# Design review: a nanobody against a Coprobacillaceae hexapeptide repeat protein

The starting design is a 117-residue nanobody modelled against the strands and loops of a bacterial transferase hexapeptide repeat protein from Coprobacillaceae.

Target sequence: MPILKSACGSCEKGVTIGKQCTISGIKNIKIGKNSSIGGRALILCTRAKLIIGNYVMIGPQVSIITGDHKIDTIGKYMVNVSDDEKVPENDLPVVIEDDVWIGANSTILKGVTIGEGSVVAAGSVVTKNVPAYTIVGGVPAKIIKNRFTDDELKKHRKLKNFKN

Starting nanobody: QVQLQESGGGLVQPGGSLRLSCAASGSDIERSNVGWYRQAPGKQREPVAISYRIGETVYAEPVKGRFTISRDNAQNKVYLQMNSLKPEDTAVYYCWLQNTYTGKESWGQGTQVTVSS

Structure prediction before any mutation:
Amino acid sequence: MPILKSACGSCEKGVTIGKQCTISGIKNIKIGKNSSIGGRALILCTRAKLIIGNYVMIGPQVSIITGDHKIDTIGKYMVNVSDDEKVPENDLPVVIEDDVWIGANSTILKGVTIGEGSVVAAGSVVTKNVPAYTIVGGVPAKIIKNRFTDDELKKHRKLKNFKN
Amino acid sequence: QVQLQESGGGLVQPGGSLRLSCAASGSDIERSNVGWYRQAPGKQREPVAISYRIGETVYAEPVKGRFTISRDNAQNKVYLQMNSLKPEDTAVYYCWLQNTYTGKESWGQGTQVTVSS
């Protein structure tokens, strides 16, 4: 734990990282305060940054991948396509905003912003941005419902801001 | 409806500078990821610089150290300062906004930047 925290690009106070995680590109990881990554996570962010906000709970066995491979090069096996041949769209940051809960065994792909206060149900594959204060799930993940009614959300945001 | 209006494009010599401006209406940039994309003739639109709502800024590799994105939340504007311009920077530059609350993306109409002798 201390070695992983000291090697990451930025780790705020109260961060925990579970056991047996596989992390490539640890210098590209920024983690806000009081956020956690569950055990056996697979984090591949050599190609683009992983930016995690505050009070984020990432469940066990979550995969986060900020890179991709070019698949449309004529005359080459995909393994032989060099980094110089990639398009910018292949490698895009993943951003997880504050108060997000990512359920166990979910996969988060390049270029996704997971909005504040949202929930990713366990076992989901997130390929598109997730709106704030929504619950998504499935393969590919789709909106299931909102966490709050409009009135509850207004009250929630007012109270949360006062505690800051 | 969210509207994005770019300005500041034009013709400039190699090594020169330009500053692009994007005025947003219908959405607060403070609640959004904002940025600039560009599209050269015959190429796909590509990200250039993105300022994330949570405070991180990301640049495409070819522009690192030369371009700077910034925000003015009070005036609801996004800027791209482009220094040390190269012919390869020639493209239409698009302002981009993603409201992180709704998940919706919005695009400007684009402004042409031409770097040529």

Numbering is sequential along each chain and follows no antibody scheme. The binder's CDR2 lies across target Ile51, Pro93 and Val95 and pairs with charged residues nearby. CDR3 runs along the target loop from Asn129 to Tyr133, CDR1 reaches target Thr113, and the framework rests on target Pro88. All structures and binding outcomes here are computed predictions, not measurements.

## Round 1: E56Y

E56Y in CDR2 gives a far poorer predicted binder. Binder Glu56 forms salt bridges with target Lys30 and Lys49 and leans on Ile51. Tyrosine removes the charge, which may contribute, but the variant cannot be placed reliably enough to tell. The starting sequence remains the working design.

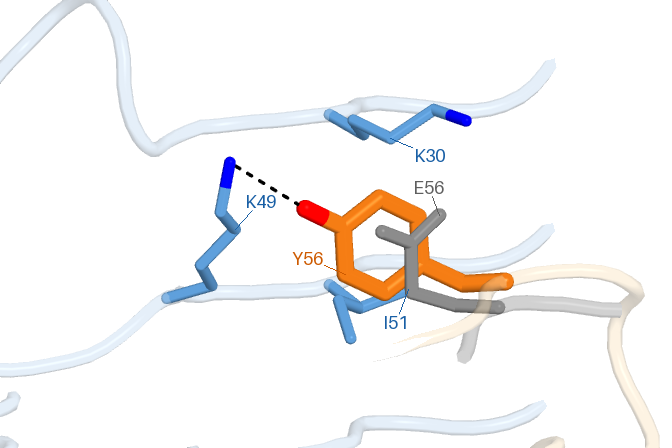
E56Y beside target Lys30, Lys49 and Ile51, with the old side chain gray, the new one orange and the target's residues blue. Each close-up shows one of several predicted models, with close polar atoms joined by dashes; the discussion ignores those that don't recur across predictions.

## Round 2: Y52F

Y52F, also in CDR2, is predicted to be strongly deleterious and is dropped. Binder Tyr52 sits against target Pro93 and Val95. Phenylalanine keeps the ring, yet the model finds no convincing complex. The hydroxyl seems to matter, though the contacts do not show why.

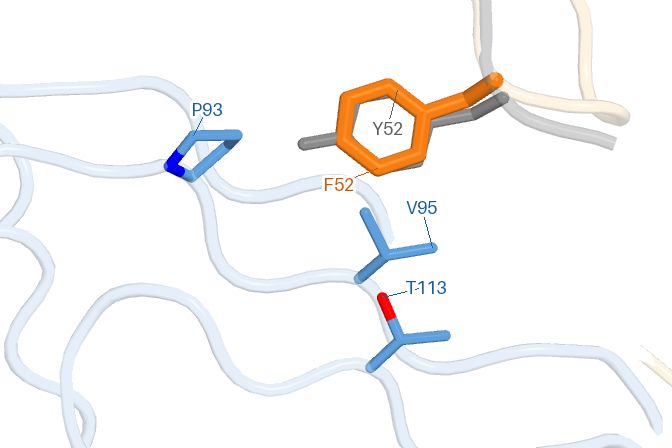
Y52F with target Pro93, Val95 and Thr113.

## Round 3: E56Y+Q98V

Together, E56Y+Q98V are predicted to be neutral, and the working design stands. Binder Tyr56 lies against target Lys30, Lys49 and Ile51 without the salt bridges. In CDR3, Val98 only grazes target Asn129, to which Gln98 makes a hydrogen bond. Since E56Y alone fares so poorly, valine appears to compensate, in a way these contacts leave unexplained.

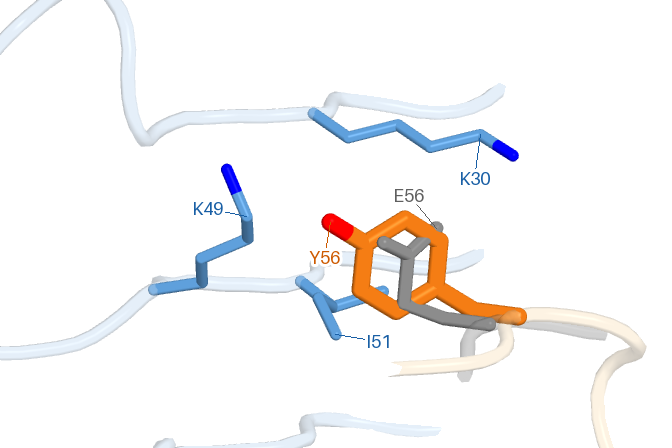
E56Y among target Lys30, Lys49 and Ile51.

## Round 4: Y52L

With Y52L the nanobody is much less likely to bind, by the model, so tyrosine stays. Leucine could in principle cover target Pro93 and Val95, but no dependable binding arrangement emerges. Hydrophobic character alone is apparently not enough here.

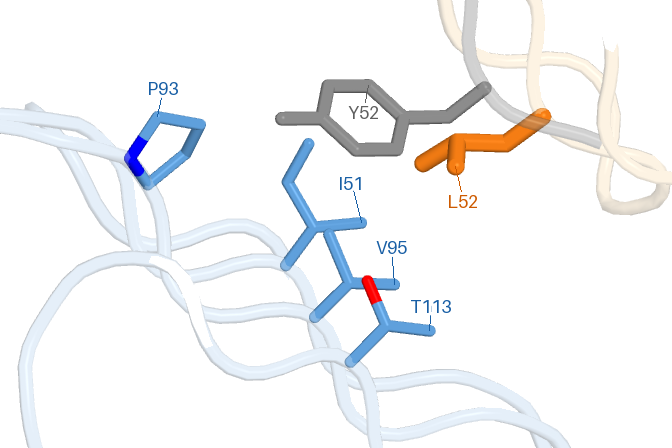
Y52L near target Ile51, Pro93, Val95 and Thr113.

## Round 5: G103A

G103A in CDR3 yields a better predicted binder and enters the working design. Binder Gly103 scarcely reaches target Pro131, whereas alanine nestles against both Asn129 and Pro131. The added methyl probably fills a small gap, and it may also make the loop less flexible.

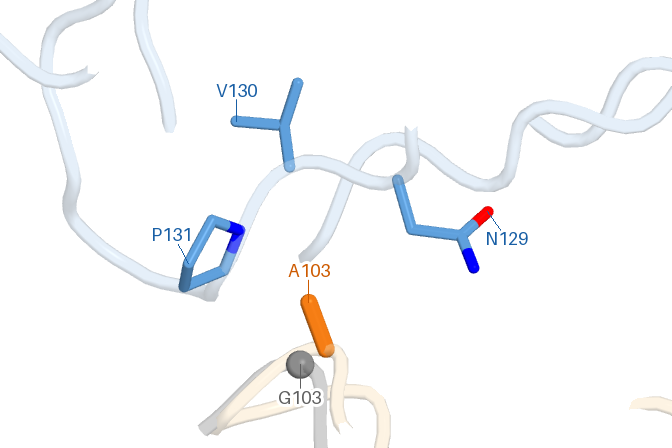
G103A alongside target Asn129, Val130 and Pro131.

## Round 6: E56D

The model finds the E56D variant about as likely to bind as the working design, which keeps glutamate. The shorter aspartate retains the salt bridge to target Lys49 and the contact with Lys30 and Ile51, but no longer pairs with the charge of Lys30. That bridge therefore looks dispensable.

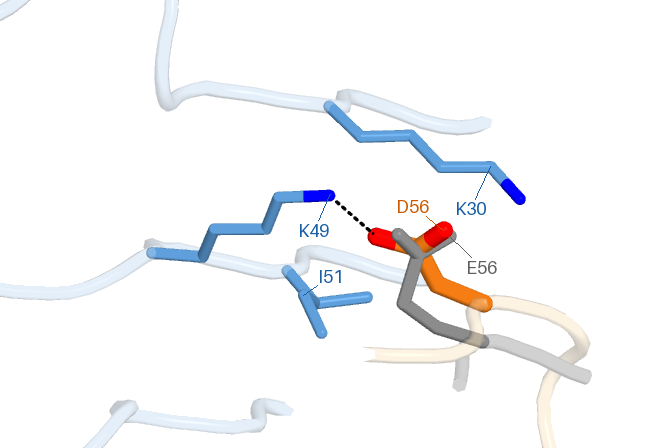
E56D with target Lys30, Lys49 and Ile51.

## Round 7: E56Y

E56Y, now in the presence of binder Ala103, is expected to give a weaker binder and is set aside. Tyrosine covers target Lys30, Lys49 and Ile51 and hydrogen-bonds to Lys49. In this setting, those contacts seem a poor trade for a negative charge beside the lysines.

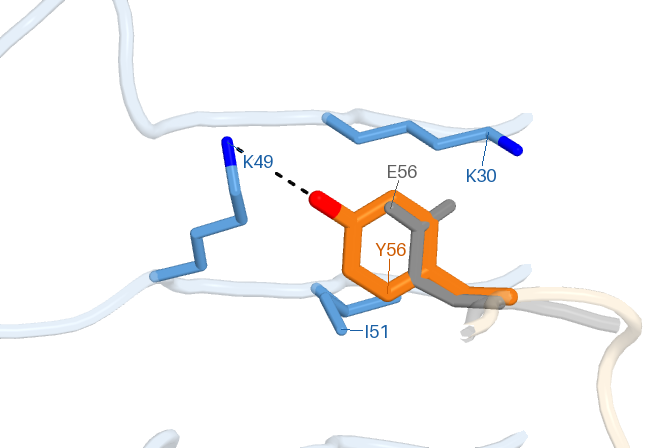
E56Y next to target Lys30, Lys49 and Ile51.

## Round 8: D28N+E105Y

The pair D28N+E105Y is predicted to be deleterious and is not kept. Binder position 28 in CDR1 has no consistent target contact as either residue, and position 105 in CDR3 only brushes target Asn129 before and after. Both replacements remove a negative charge, but the contacts do not explain the decline, and neither can be singled out.

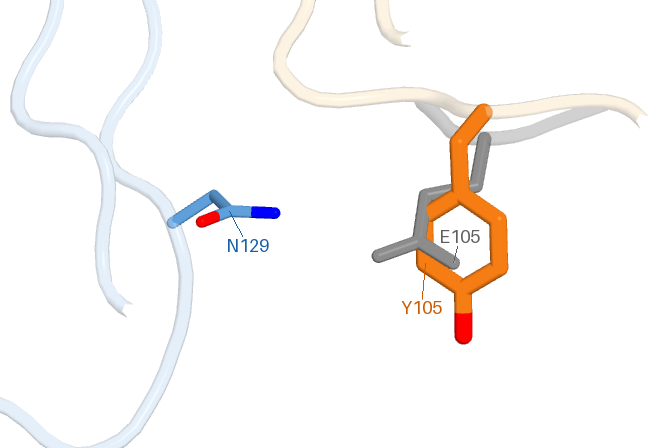
E105Y beside target Asn129.

## Round 9: Y52G

A much weaker binder is expected from Y52G, and the working design is unchanged. Binder Tyr52 here covers target Ile51, Pro93 and Val95. Glycine leaves no side chain for that hydrophobic patch, a plausible reason why the nanobody's placement becomes uncertain.

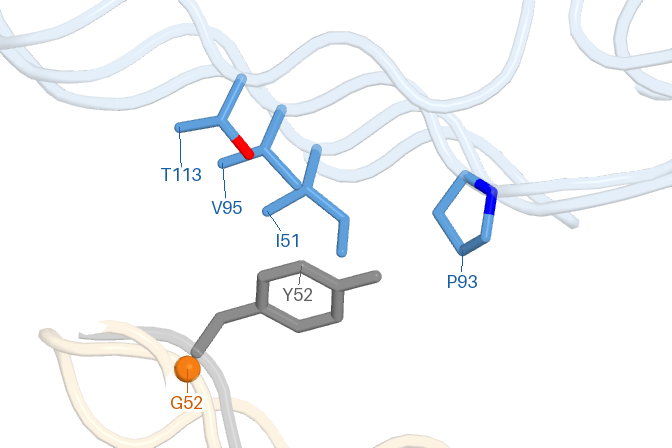
Y52G, laid onto the earlier design's pose, with target Ile51, Pro93, Val95 and Thr113.

## Round 10: R31Y

R31Y in CDR1 is predicted to be neutral and is not carried forward. In the working design, binder Arg31 rests on the target's terminal Asn164 and hydrogen-bonds to its backbone. Tyrosine gives this up and just skims target Arg157, suggesting that the terminal contact contributes little.

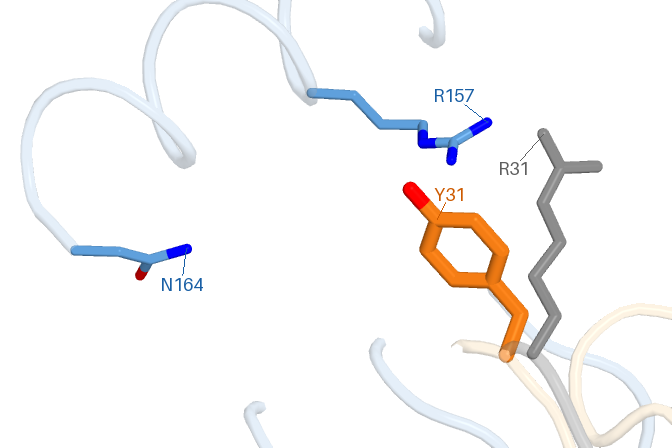
R31Y near target Arg157 and Asn164.

## Round 11: Q98R

Q98R makes the design less likely to bind, by the model, and is discarded. Binder Gln98 now touches target Thr113 and Asn129 only lightly, while arginine hydrogen-bonds to both and presses against Asn129. The cost of confining a long, charged side chain may outweigh those new bonds.

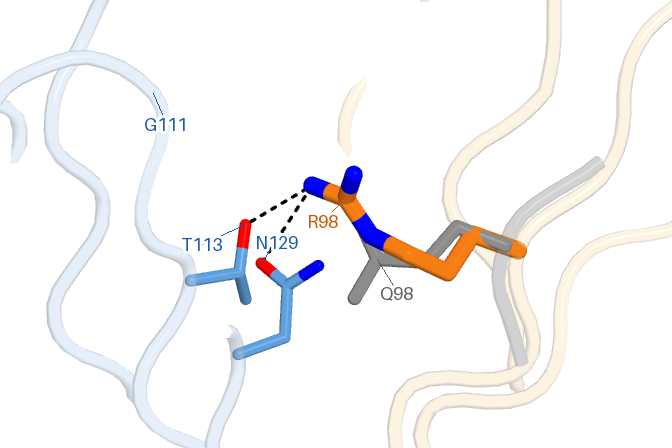
Q98R with target Gly111, Thr113 and Asn129.

## Round 12: E105Q

E105Q leaves predicted binding essentially unchanged, so glutamate stays. Either side chain makes only glancing contact with target Asn129. The charge at binder position 105 seems unimportant on its own.

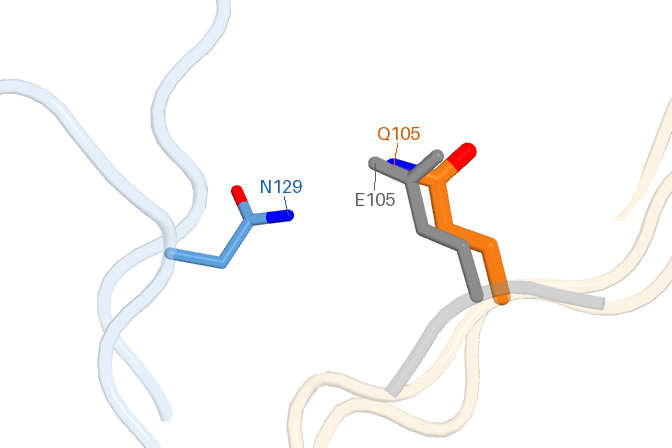
E105Q next to target Asn129.

## Round 13: Y101F

Y101F in CDR3 is predicted to be beneficial and joins the working design. Phenylalanine keeps the backbone hydrogen bond with target Ala132 and still lies against Ala132, Tyr133 and Arg157. The hydrogen bonds to target Glu116 and Arg157 disappear, and binder Arg53 ends up near the like-charged Arg157, so the contacts do not account for the gain. Perhaps the hydroxyl costs more to remove from water than its bonds repay.

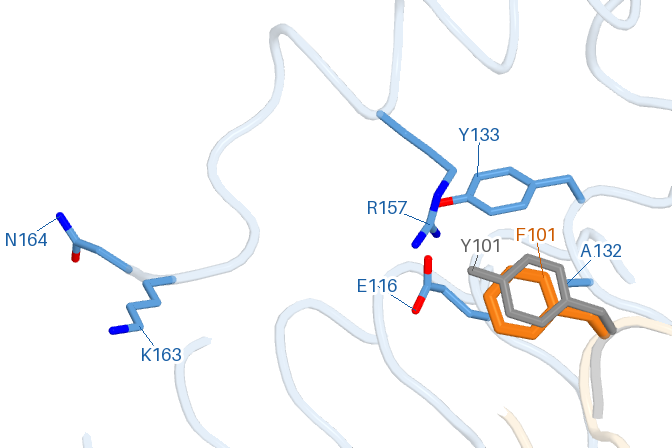
Y101F among target Glu116, Ala132, Tyr133 and Arg157.

## Round 14: T100M+F101S

T100M+F101S produces a poorer predicted binder, and neither replacement is adopted. Binder Met100 holds on to target Thr113 and the Ala132 backbone but lacks threonine's hydrogen bond to Glu97. Binder Ser101 loses the ring's packing and its own backbone bond to Ala132. Other contacts also slip, including the hydrogen bond from binder Asn33 to target Thr113. Either replacement, or both, could be responsible.

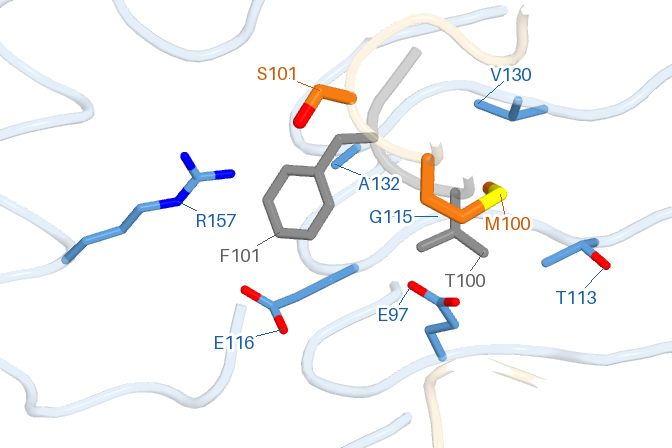
T100M+F101S with target Glu97, Thr113, Glu116, Ala132 and Arg157.

## Round 15: R53L

By the model, R53L in CDR2 leaves the nanobody far less likely to bind, so arginine is retained. Binder Arg53 forms salt bridges with target Glu97 and Glu116, and with leucine no trustworthy complex is found. Pairing with this acidic patch seems to outweigh any repulsion from target Arg157.

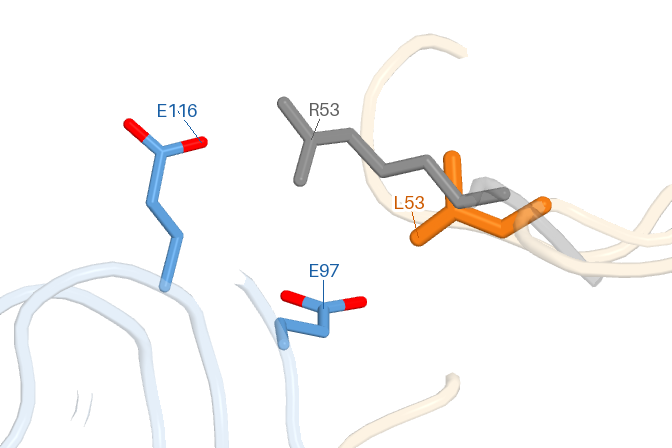
R53L beside target Glu97 and Glu116.

## Round 16: V58Y+Q98L

The V58Y+Q98L variant is expected to be a stronger binder and becomes the working design. In CDR2, Val58 hardly meets target Lys49 and Ile51, whereas Tyr58 settles onto target Leu92 and Pro93. Binder Leu98 turns a faint contact with target Asn129 into close packing. Elsewhere, binder Pro47 picks up target Glu89, binder Gln44 leaves target Val87, and binder Arg53 is no longer close to target Arg157. Fuller packing may explain the gain, but the credit cannot be divided between the replacements.

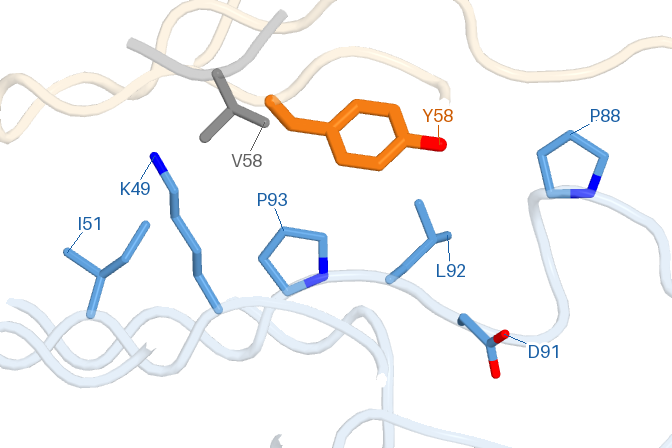
V58Y near target Lys49, Ile51, Leu92 and Pro93.

## Round 17: Y58F+F101I

Y58F+F101I is predicted to be deleterious, and the working design stands. Binder Phe58 still covers target Leu92 and Pro93. Binder Ile101 keeps its hold on target Ala132 but loses Arg157, while neighbouring Thr100 loses its contact with target Thr113 and its backbone bond to Ala132. The branched isoleucine may disturb CDR3, though a role for the missing hydroxyl at position 58 cannot be excluded.

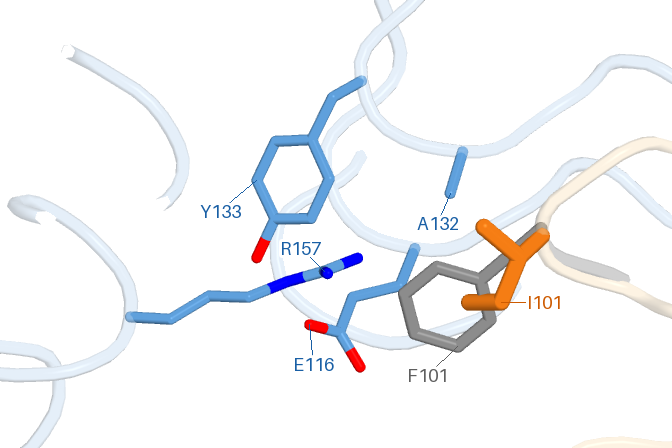
F101I with target Glu116, Ala132, Tyr133 and Arg157.

## The final design

The best design comes from round 16 and carries V58Y+Q98L+Y101F+G103A. It is a far better predicted binder than the start, and its interface is modelled with confidence.

Final nanobody: QVQLQESGGGLVQPGGSLRLSCAASGSDIERSNVGWYRQAPGKQREPVAISYRIGETYYAEPVKGRFTISRDNAQNKVYLQMNSLKPEDTAVYYCWLLNTFTAKESWGQGTQVTVSS

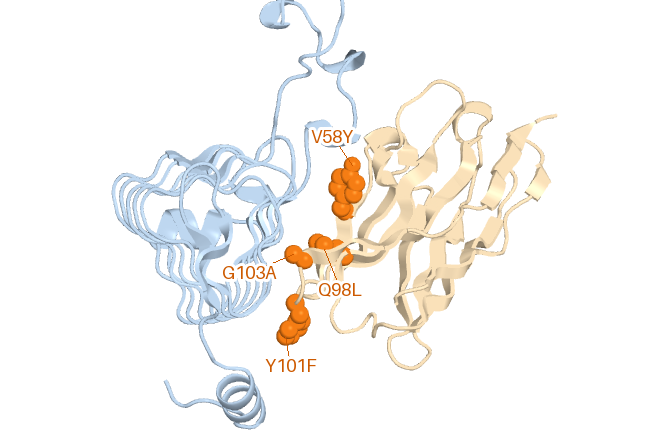
The whole final complex, with the target pale blue, the binder pale orange and the side chains that differ from the start as orange spheres.

## What this target wants from a binder

The predictions favor a CDR2 that matches a hydrophobic patch and its charged borders. Binder Tyr52 and Ile54 cover target Ile51, Pro93 and Val95, while binder Arg53 pairs with target Glu97 and Glu116. Binder position 56 prefers an acid, glutamate or aspartate, facing the target's lysines. Tyrosine there breaks even only alongside Val98.

In CDR3, the predictions favor Thr100 and Phe101 bonded to the backbone of target Ala132, with the small Ala103 against target Asn129 and Pro131. Binder Tyr58 and Leu98 are favored as a pair, adding aromatic and aliphatic packing, while positions 31 and 105 show some tolerance.

The clearest things to avoid are exchanging binder Tyr52, even for phenylalanine, and making Arg53 nonpolar. Arginine at position 98 is disfavored despite its added hydrogen bonds. So are D28N+E105Y and both paired replacements that remove the ring at position 101.